Student: The target is a DUF4325 domain-containing protein from Pseudomonadota.

Its sequence is: MSVFNIGQQFSNDPQGRYYSDGKGSGEEFREKHLKAKLSELASGETLTIILDDDVDGYGSSFLTEGFAGMVKYGYMKADVLLSKIQFKYSDSDFAFYEKKVRQYISEAKFDSKKYEPTKPFGAA

The starting minibinder is: SSEQEAESEALEAQADEVLRRISEAEDNNDLEAMQQLDKELDELEKKFKAVGDGQAAKFMYFQRRFLQKKMERLKARLAA

Tutor: All structures and binding effects here are model predictions, so experiments might show something different.

Student: Does p.Gly54Arg weaken the binder's hold on the target?

Tutor: No, the predicted hold becomes firmer. Neither glycine nor arginine at this spot in binder helix 3 makes a steady target contact in these structures, so the contacts leave the gain unexplained. This candidate becomes the parent sequence, on which further substitutions are made.

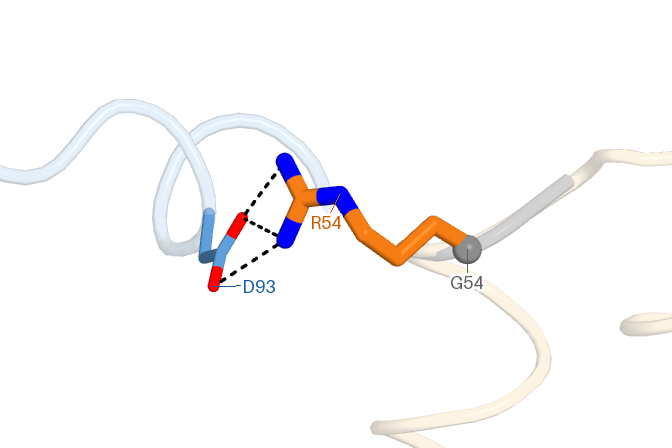
Binder substitution p.Gly54Arg is shown with target Asp93, with the old residue gray, the new one orange and the target blue. Only one of the repeated predictions is pictured each time, with dashes for its possible hydrogen bonds; the description keeps to bonds found in a majority of the models.

Student: Should I expect p.Glu12Asp + p.Ser23Glu to leave binding intact, or change it?

Tutor: Expect a change for the better. In binder helix 1, the shorter Asp12 pairs with target Lys100 instead of Lys99. Binder Glu23 keeps a backbone hydrogen bond to target Arg17, now also rests against it, and hydrogen-bonds to target Ser61. Acids plausibly suit these basic neighbours, though either substitution could account for the gain. Both carry forward.

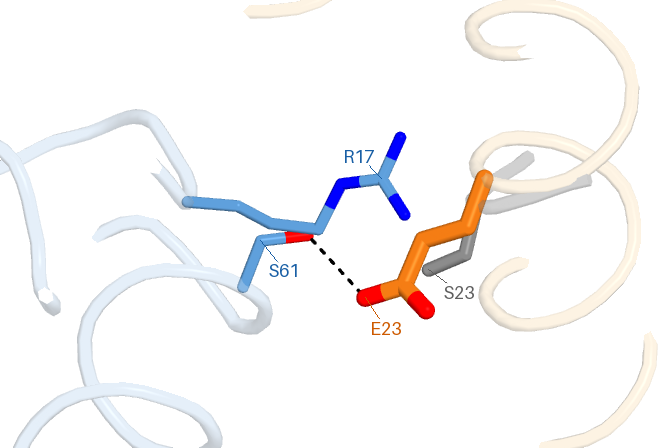
Binder p.Ser23Glu is shown with target Arg17 and Ser61.

Student: After p.Glu26Thr + p.Ala56Met, does the binder bind more or less avidly?

Tutor: Less avidly, the prediction suggests. Binder position 26 trades its salt bridge with target Arg17 for a hydrogen bond, while binder Met56 touches target Phe96 as alanine does. Binder Asp12 also loses its bridge to target Lys100. Lost charge pairing or added bulk could be responsible, and neither substitution is kept.

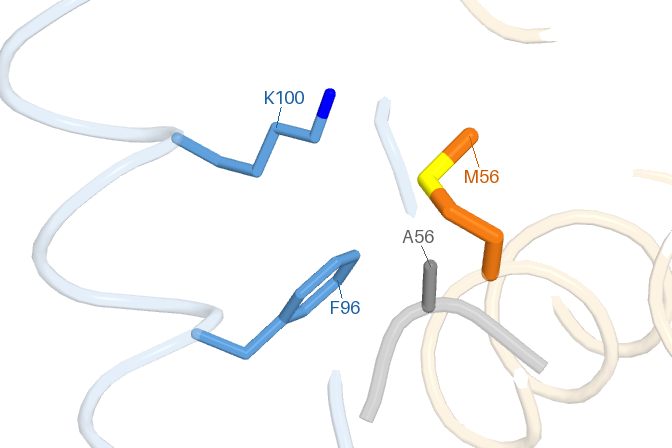
Binder p.Ala56Met is shown with target Phe96 and Lys100.

Student: Tell me whether p.Phe59Val + p.Lys69Trp binds better or worse than the parent sequence.

Tutor: Far worse, by prediction, so the parent sequence stays. Binder Phe59 lies against target Phe96, Tyr97 and Lys100, whereas the small valine reaches only Phe96. Binder Trp69 meets target Asp21 but gives up lysine's salt bridge to target Asp13. Both the reduced packing and the lost charge may matter.

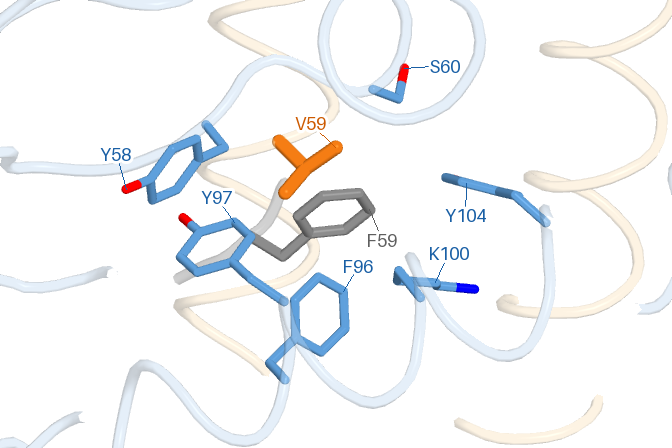
Binder p.Phe59Val is shown with target residues including Phe96, Tyr97 and Lys100.

Student: Predict the direction in which p.Glu26Arg + p.Gln55Asp shifts affinity.

Tutor: Downward; predicted affinity drops sharply, and the pair is discarded. The candidate has no reliable bound arrangement, so its contacts are unknown. In the parent sequence, binder Glu26 pairs with target Arg17, and binder Gln55 touches target Ser92, Asp93 and Phe96. Each substitution could therefore bring like charges together.

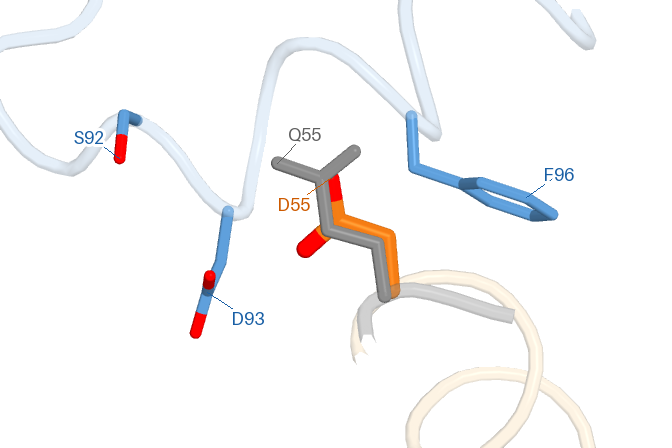
Binder p.Gln55Asp is laid onto the parent sequence's pose, with target Ser92, Asp93 and Phe96.

Student: Does p.Asp27Tyr reduce how well the binder holds on?

Tutor: Yes, the computed hold is reduced. Binder Asp27 in helix 1 forms a salt bridge with target Arg17, while tyrosine only grazes target Lys113. A neutral ring seems a poor exchange for that charge pair, so Asp27 stays.

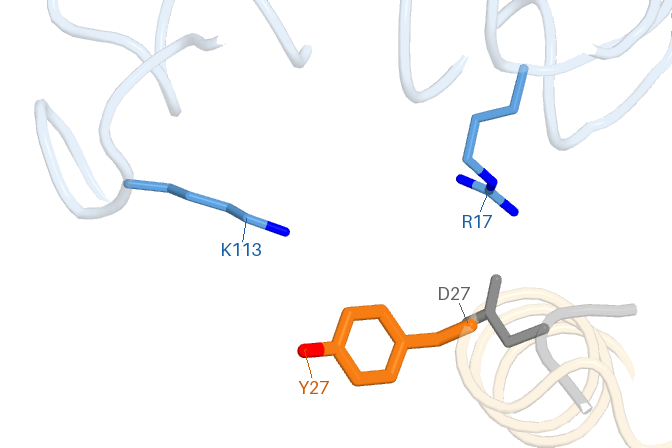
Binder p.Asp27Tyr is shown with target Arg17 and Lys113.

Student: Should I expect p.Asp12Trp to preserve binding, or change it?

Tutor: Expect a large change for the worse. Binder Trp12 leans on target Phe96 and Lys100, but the salt bridge to Lys100 is gone, and binder Gln55 loses touch with target Phe96. The new packing apparently cannot offset the lost charge and shifted contacts. Asp12 stays.

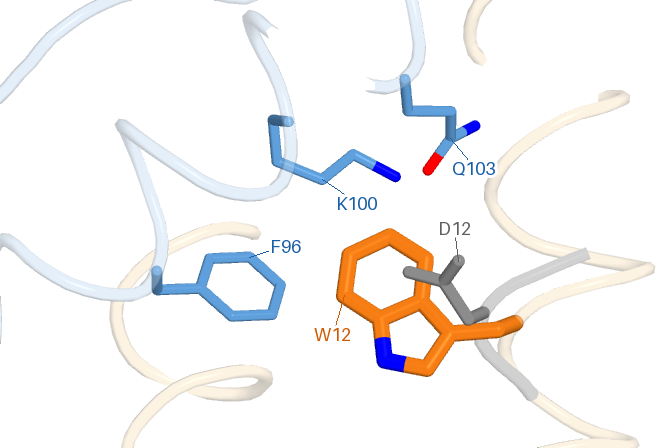
Binder p.Asp12Trp is shown with target Phe96, Lys100 and Gln103.

Student: After p.Phe62His + p.Met71Ile, is binding more or less avid?

Tutor: Apparently neither; predicted binding is about unchanged. In binder helix 3, His62 covers target Asp56 and Gly57 as phenylalanine does, adding a hydrogen bond to the Asp56 backbone. Binder position 71 has no lasting target contact either way. Another ring seems acceptable at 62, but the parent sequence stands.

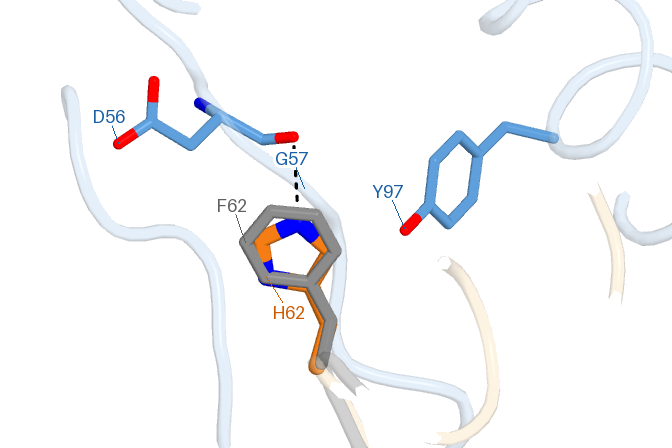
Binder p.Phe62His is shown with target Asp56, Gly57 and Tyr97.

Student: Tell me whether p.Arg54Lys + p.Gln55Glu leaves binding better or worse.

Tutor: Worse, as modelled, so neither is kept. In the current parent sequence, binder Arg54 does form a salt bridge with target Asp93, which lysine fails to maintain. Binder Glu55 loses glutamine's hydrogen bond to the target Ser92 backbone and puts a negative charge near Asp93, probably repelling it.

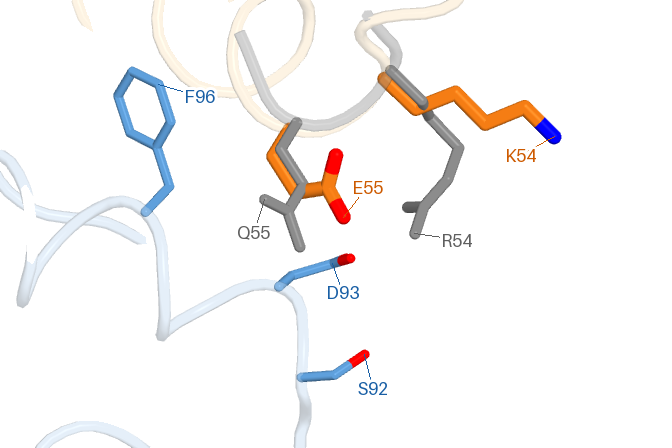
Binder p.Arg54Lys + p.Gln55Glu is shown with target Ser92, Asp93 and Phe96.

Student: Predict which way p.Asp12Glu + p.Phe62Ile moves affinity.

Tutor: Downward; affinity is expected to drop. Binder Glu12 pairs with target Lys99 again instead of Lys100, and binder Ile62 still touches target Gly57 but loses target Asp56. The longer acid or the missing flat ring may fit less well, and neither substitution carries forward.

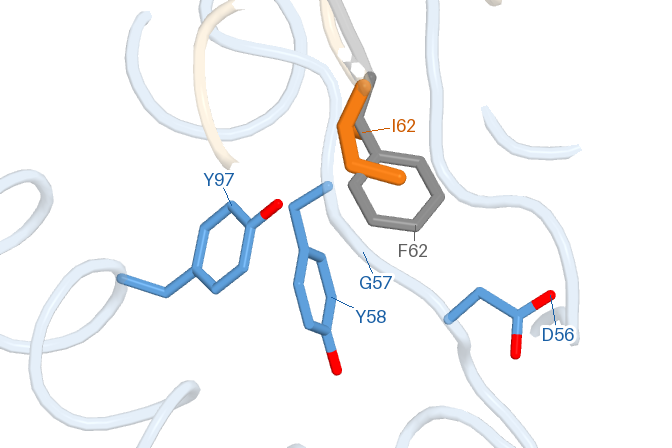
Binder p.Phe62Ile is shown with target Asp56, Gly57, Tyr58 and Tyr97.

Student: Does p.Arg54Asn + p.Gln55Glu loosen the binder's hold?

Tutor: Yes, the predicted hold is reduced, and the pair is dropped. Neutral binder Asn54 cannot replace arginine's salt bridge to target Asp93, and binder Glu55 again sits near that acid. Swapping attraction for repulsion is a likely cause, though the substitutions' shares cannot be separated.

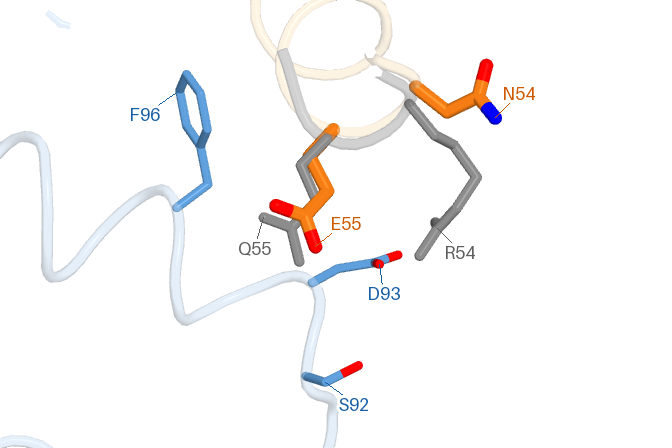
Binder p.Arg54Asn + p.Gln55Glu is shown with target Ser92, Asp93 and Phe96.

Student: Should I expect p.Arg54His + p.Ala56Leu to leave binding intact, or alter it?

Tutor: Expect it to become much worse. Binder His54 loses the bridge to target Asp93, while binder Leu56 still touches target Phe96. Farther off, binder Glu23 loses its hydrogen bond to target Ser61, and binder Asp27 its bridge to target Arg17. Leucine's bulk might nudge the binder out of place, but its effect is not isolated. The parent sequence stays.

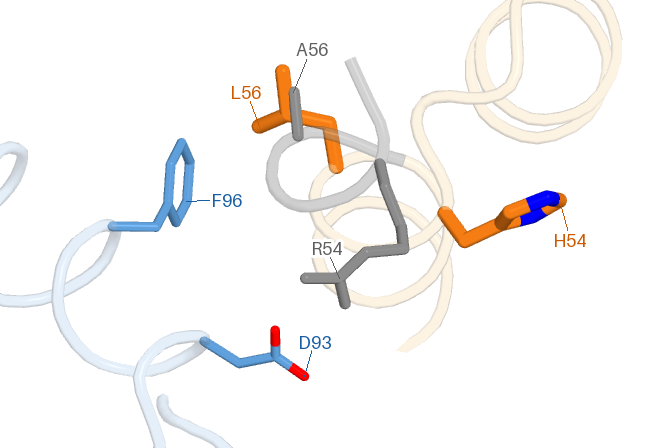
Binder p.Arg54His + p.Ala56Leu is shown with target Asp93 and Phe96.

Student: After p.Gln63Tyr + p.Phe66Leu, does the binder bind more or less avidly?

Tutor: Far less avidly, by prediction, so the pair is set aside. No trustworthy placement emerges for this candidate. In the parent sequence, binder Gln63 hydrogen-bonds to the backbone of target Tyr58 and Ser60, and binder Phe66 covers target Gln15, Gly57, Tyr58 and Gly59. A bulky tyrosine may be unable to reproduce glutamine's close polar fit.

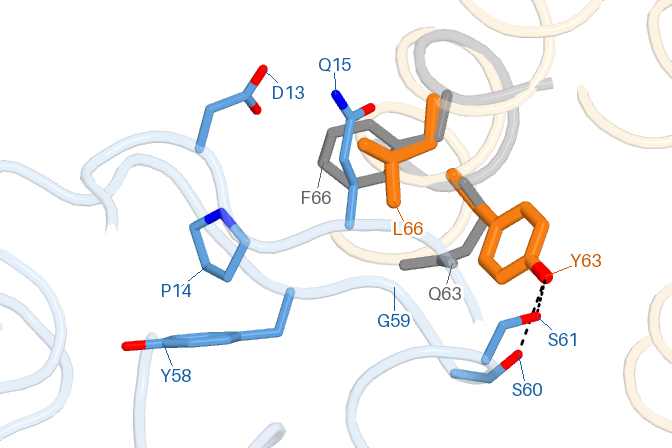
Binder p.Gln63Tyr + p.Phe66Leu is shown with target residues including Gln15, Tyr58, Gly59 and Ser60.

Student: Tell me whether p.Phe66Leu + p.Lys69Arg binds better or worse than the parent sequence.

Tutor: Better, as computed, and it becomes the new parent sequence. Binder Leu66 touches only target Gln15, but binder Phe62 now reaches target Tyr58. Binder Arg69 keeps the salt bridge to target Asp13. Repacking or arginine's broader charged group could explain the gain. Since leucine is tolerated here, Tyr63 looks the likelier problem in the previous candidate.

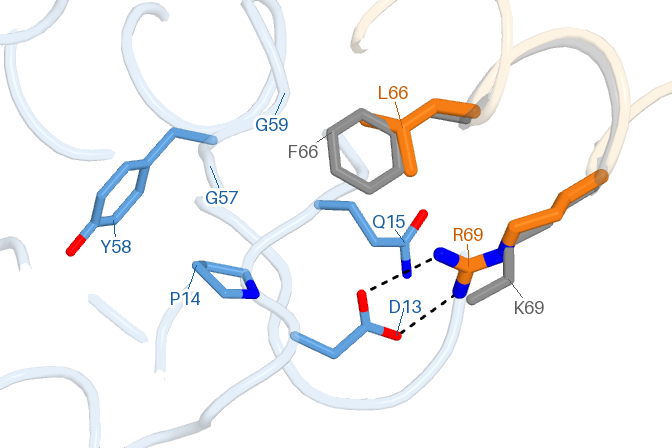
Binder p.Phe66Leu + p.Lys69Arg is shown with target residues including Asp13, Gln15 and Tyr58.

Student: Predict the direction in which p.Lys58Arg shifts affinity.

Tutor: Neither direction; predicted affinity is about the same. Arg58 in binder helix 3 retains lysine's salt bridge to target Asp93 and adds one to target Asp91. Charge pairs must compete with water, which may be why the addition brings no clear benefit. Lys58 stays.

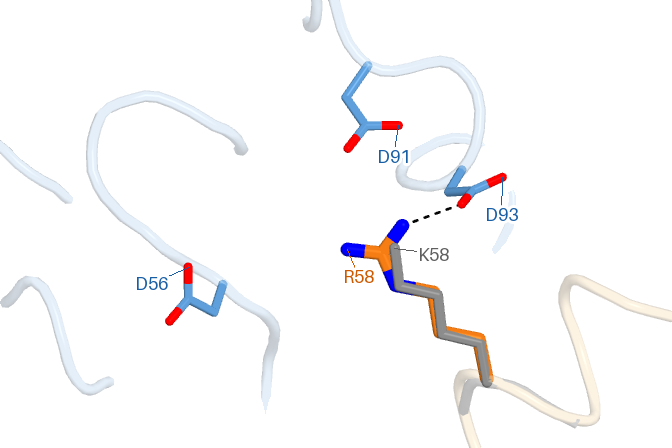
Binder p.Lys58Arg is shown with target Asp56, Asp91 and Asp93.

Student: Does p.Lys58Arg + p.Phe62Tyr reduce the hold?

Tutor: No, the modelled hold is essentially unaffected. Binder Arg58 again bridges target Asp91 and Asp93, and binder Tyr62 lies against target Asp56, Gly57 and Tyr58 just as phenylalanine does. The hydroxyl appears to add little, and neither substitution is adopted.

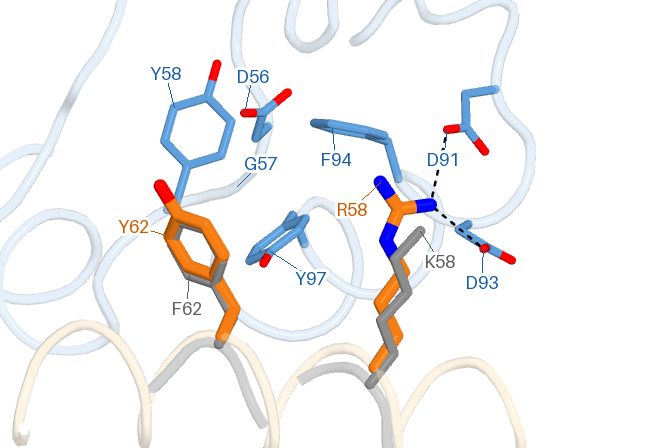
Binder p.Lys58Arg + p.Phe62Tyr is shown with target residues including Asp56, Tyr58, Asp91 and Asp93.

Student: Should I expect p.Phe62Tyr + p.Gln68Leu to leave binding intact, or change it?

Tutor: Expect it to stay roughly intact. Binder Tyr62 preserves the ring's contacts with target Asp56, Gly57 and Tyr58, and binder position 68 has no persistent target partner as glutamine or leucine. That probably explains the similar result, and the parent sequence stands.

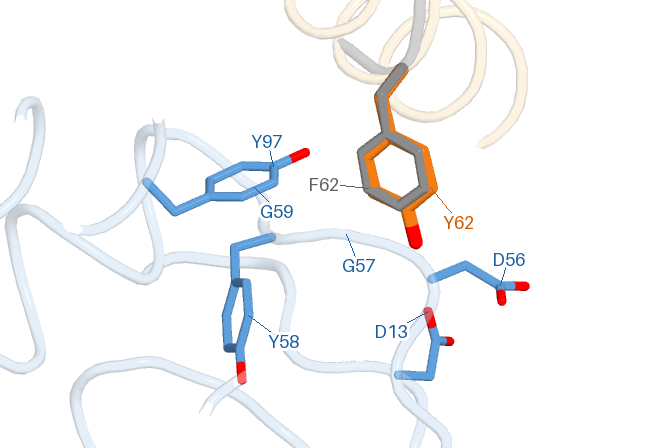
Binder p.Phe62Tyr is shown with target residues including Asp56, Gly57 and Tyr58.

Student: Which design is best overall?

Tutor: The one carrying p.Glu12Asp + p.Ser23Glu + p.Gly54Arg + p.Phe66Leu + p.Lys69Arg. It is predicted to bind far better than the start, with a confidently modelled interface.

Its sequence is: SSEQEAESEALDAQADEVLRRIEEAEDNNDLEAMQQLDKELDELEKKFKAVGDRQAAKFMYFQRRLLQRKMERLKARLAA

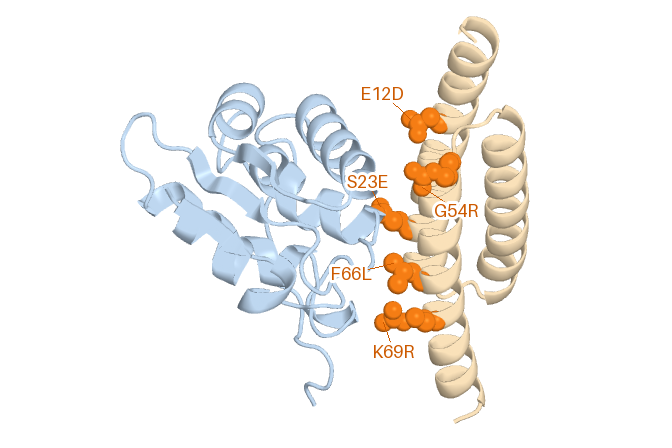
The whole final complex is shown with the target pale blue, the binder pale orange and side chains that differ from the start as orange spheres.

Student: What does this target want from a binder?

Tutor: The predictions favor matched charges. Binder helix 1 offers acids: Asp12 and Asp16 for target Lys100, and Glu23, Glu26 and Asp27 around target Arg17. Helix 3 offers bases: Arg54 and Lys58 for target Asp93, and Arg69 for target Asp13.

Against target Phe96, they favor the binder's neutral Gln55, small Ala56 and aromatic Phe59. Along target Asp56 to Ser60, they favor a ring at binder position 62 and the hydrogen-bonding amide of binder Gln63, while leucine suffices at binder position 66.

Many of these preferences are inferred from paired substitutions. With that caution, the predictions argue against replacing the binder's acids at 12 or 27 with aromatic rings, putting a base at 26 or an acid at 55, giving up Arg54, shrinking 59, or adding bulk at 56 or 63.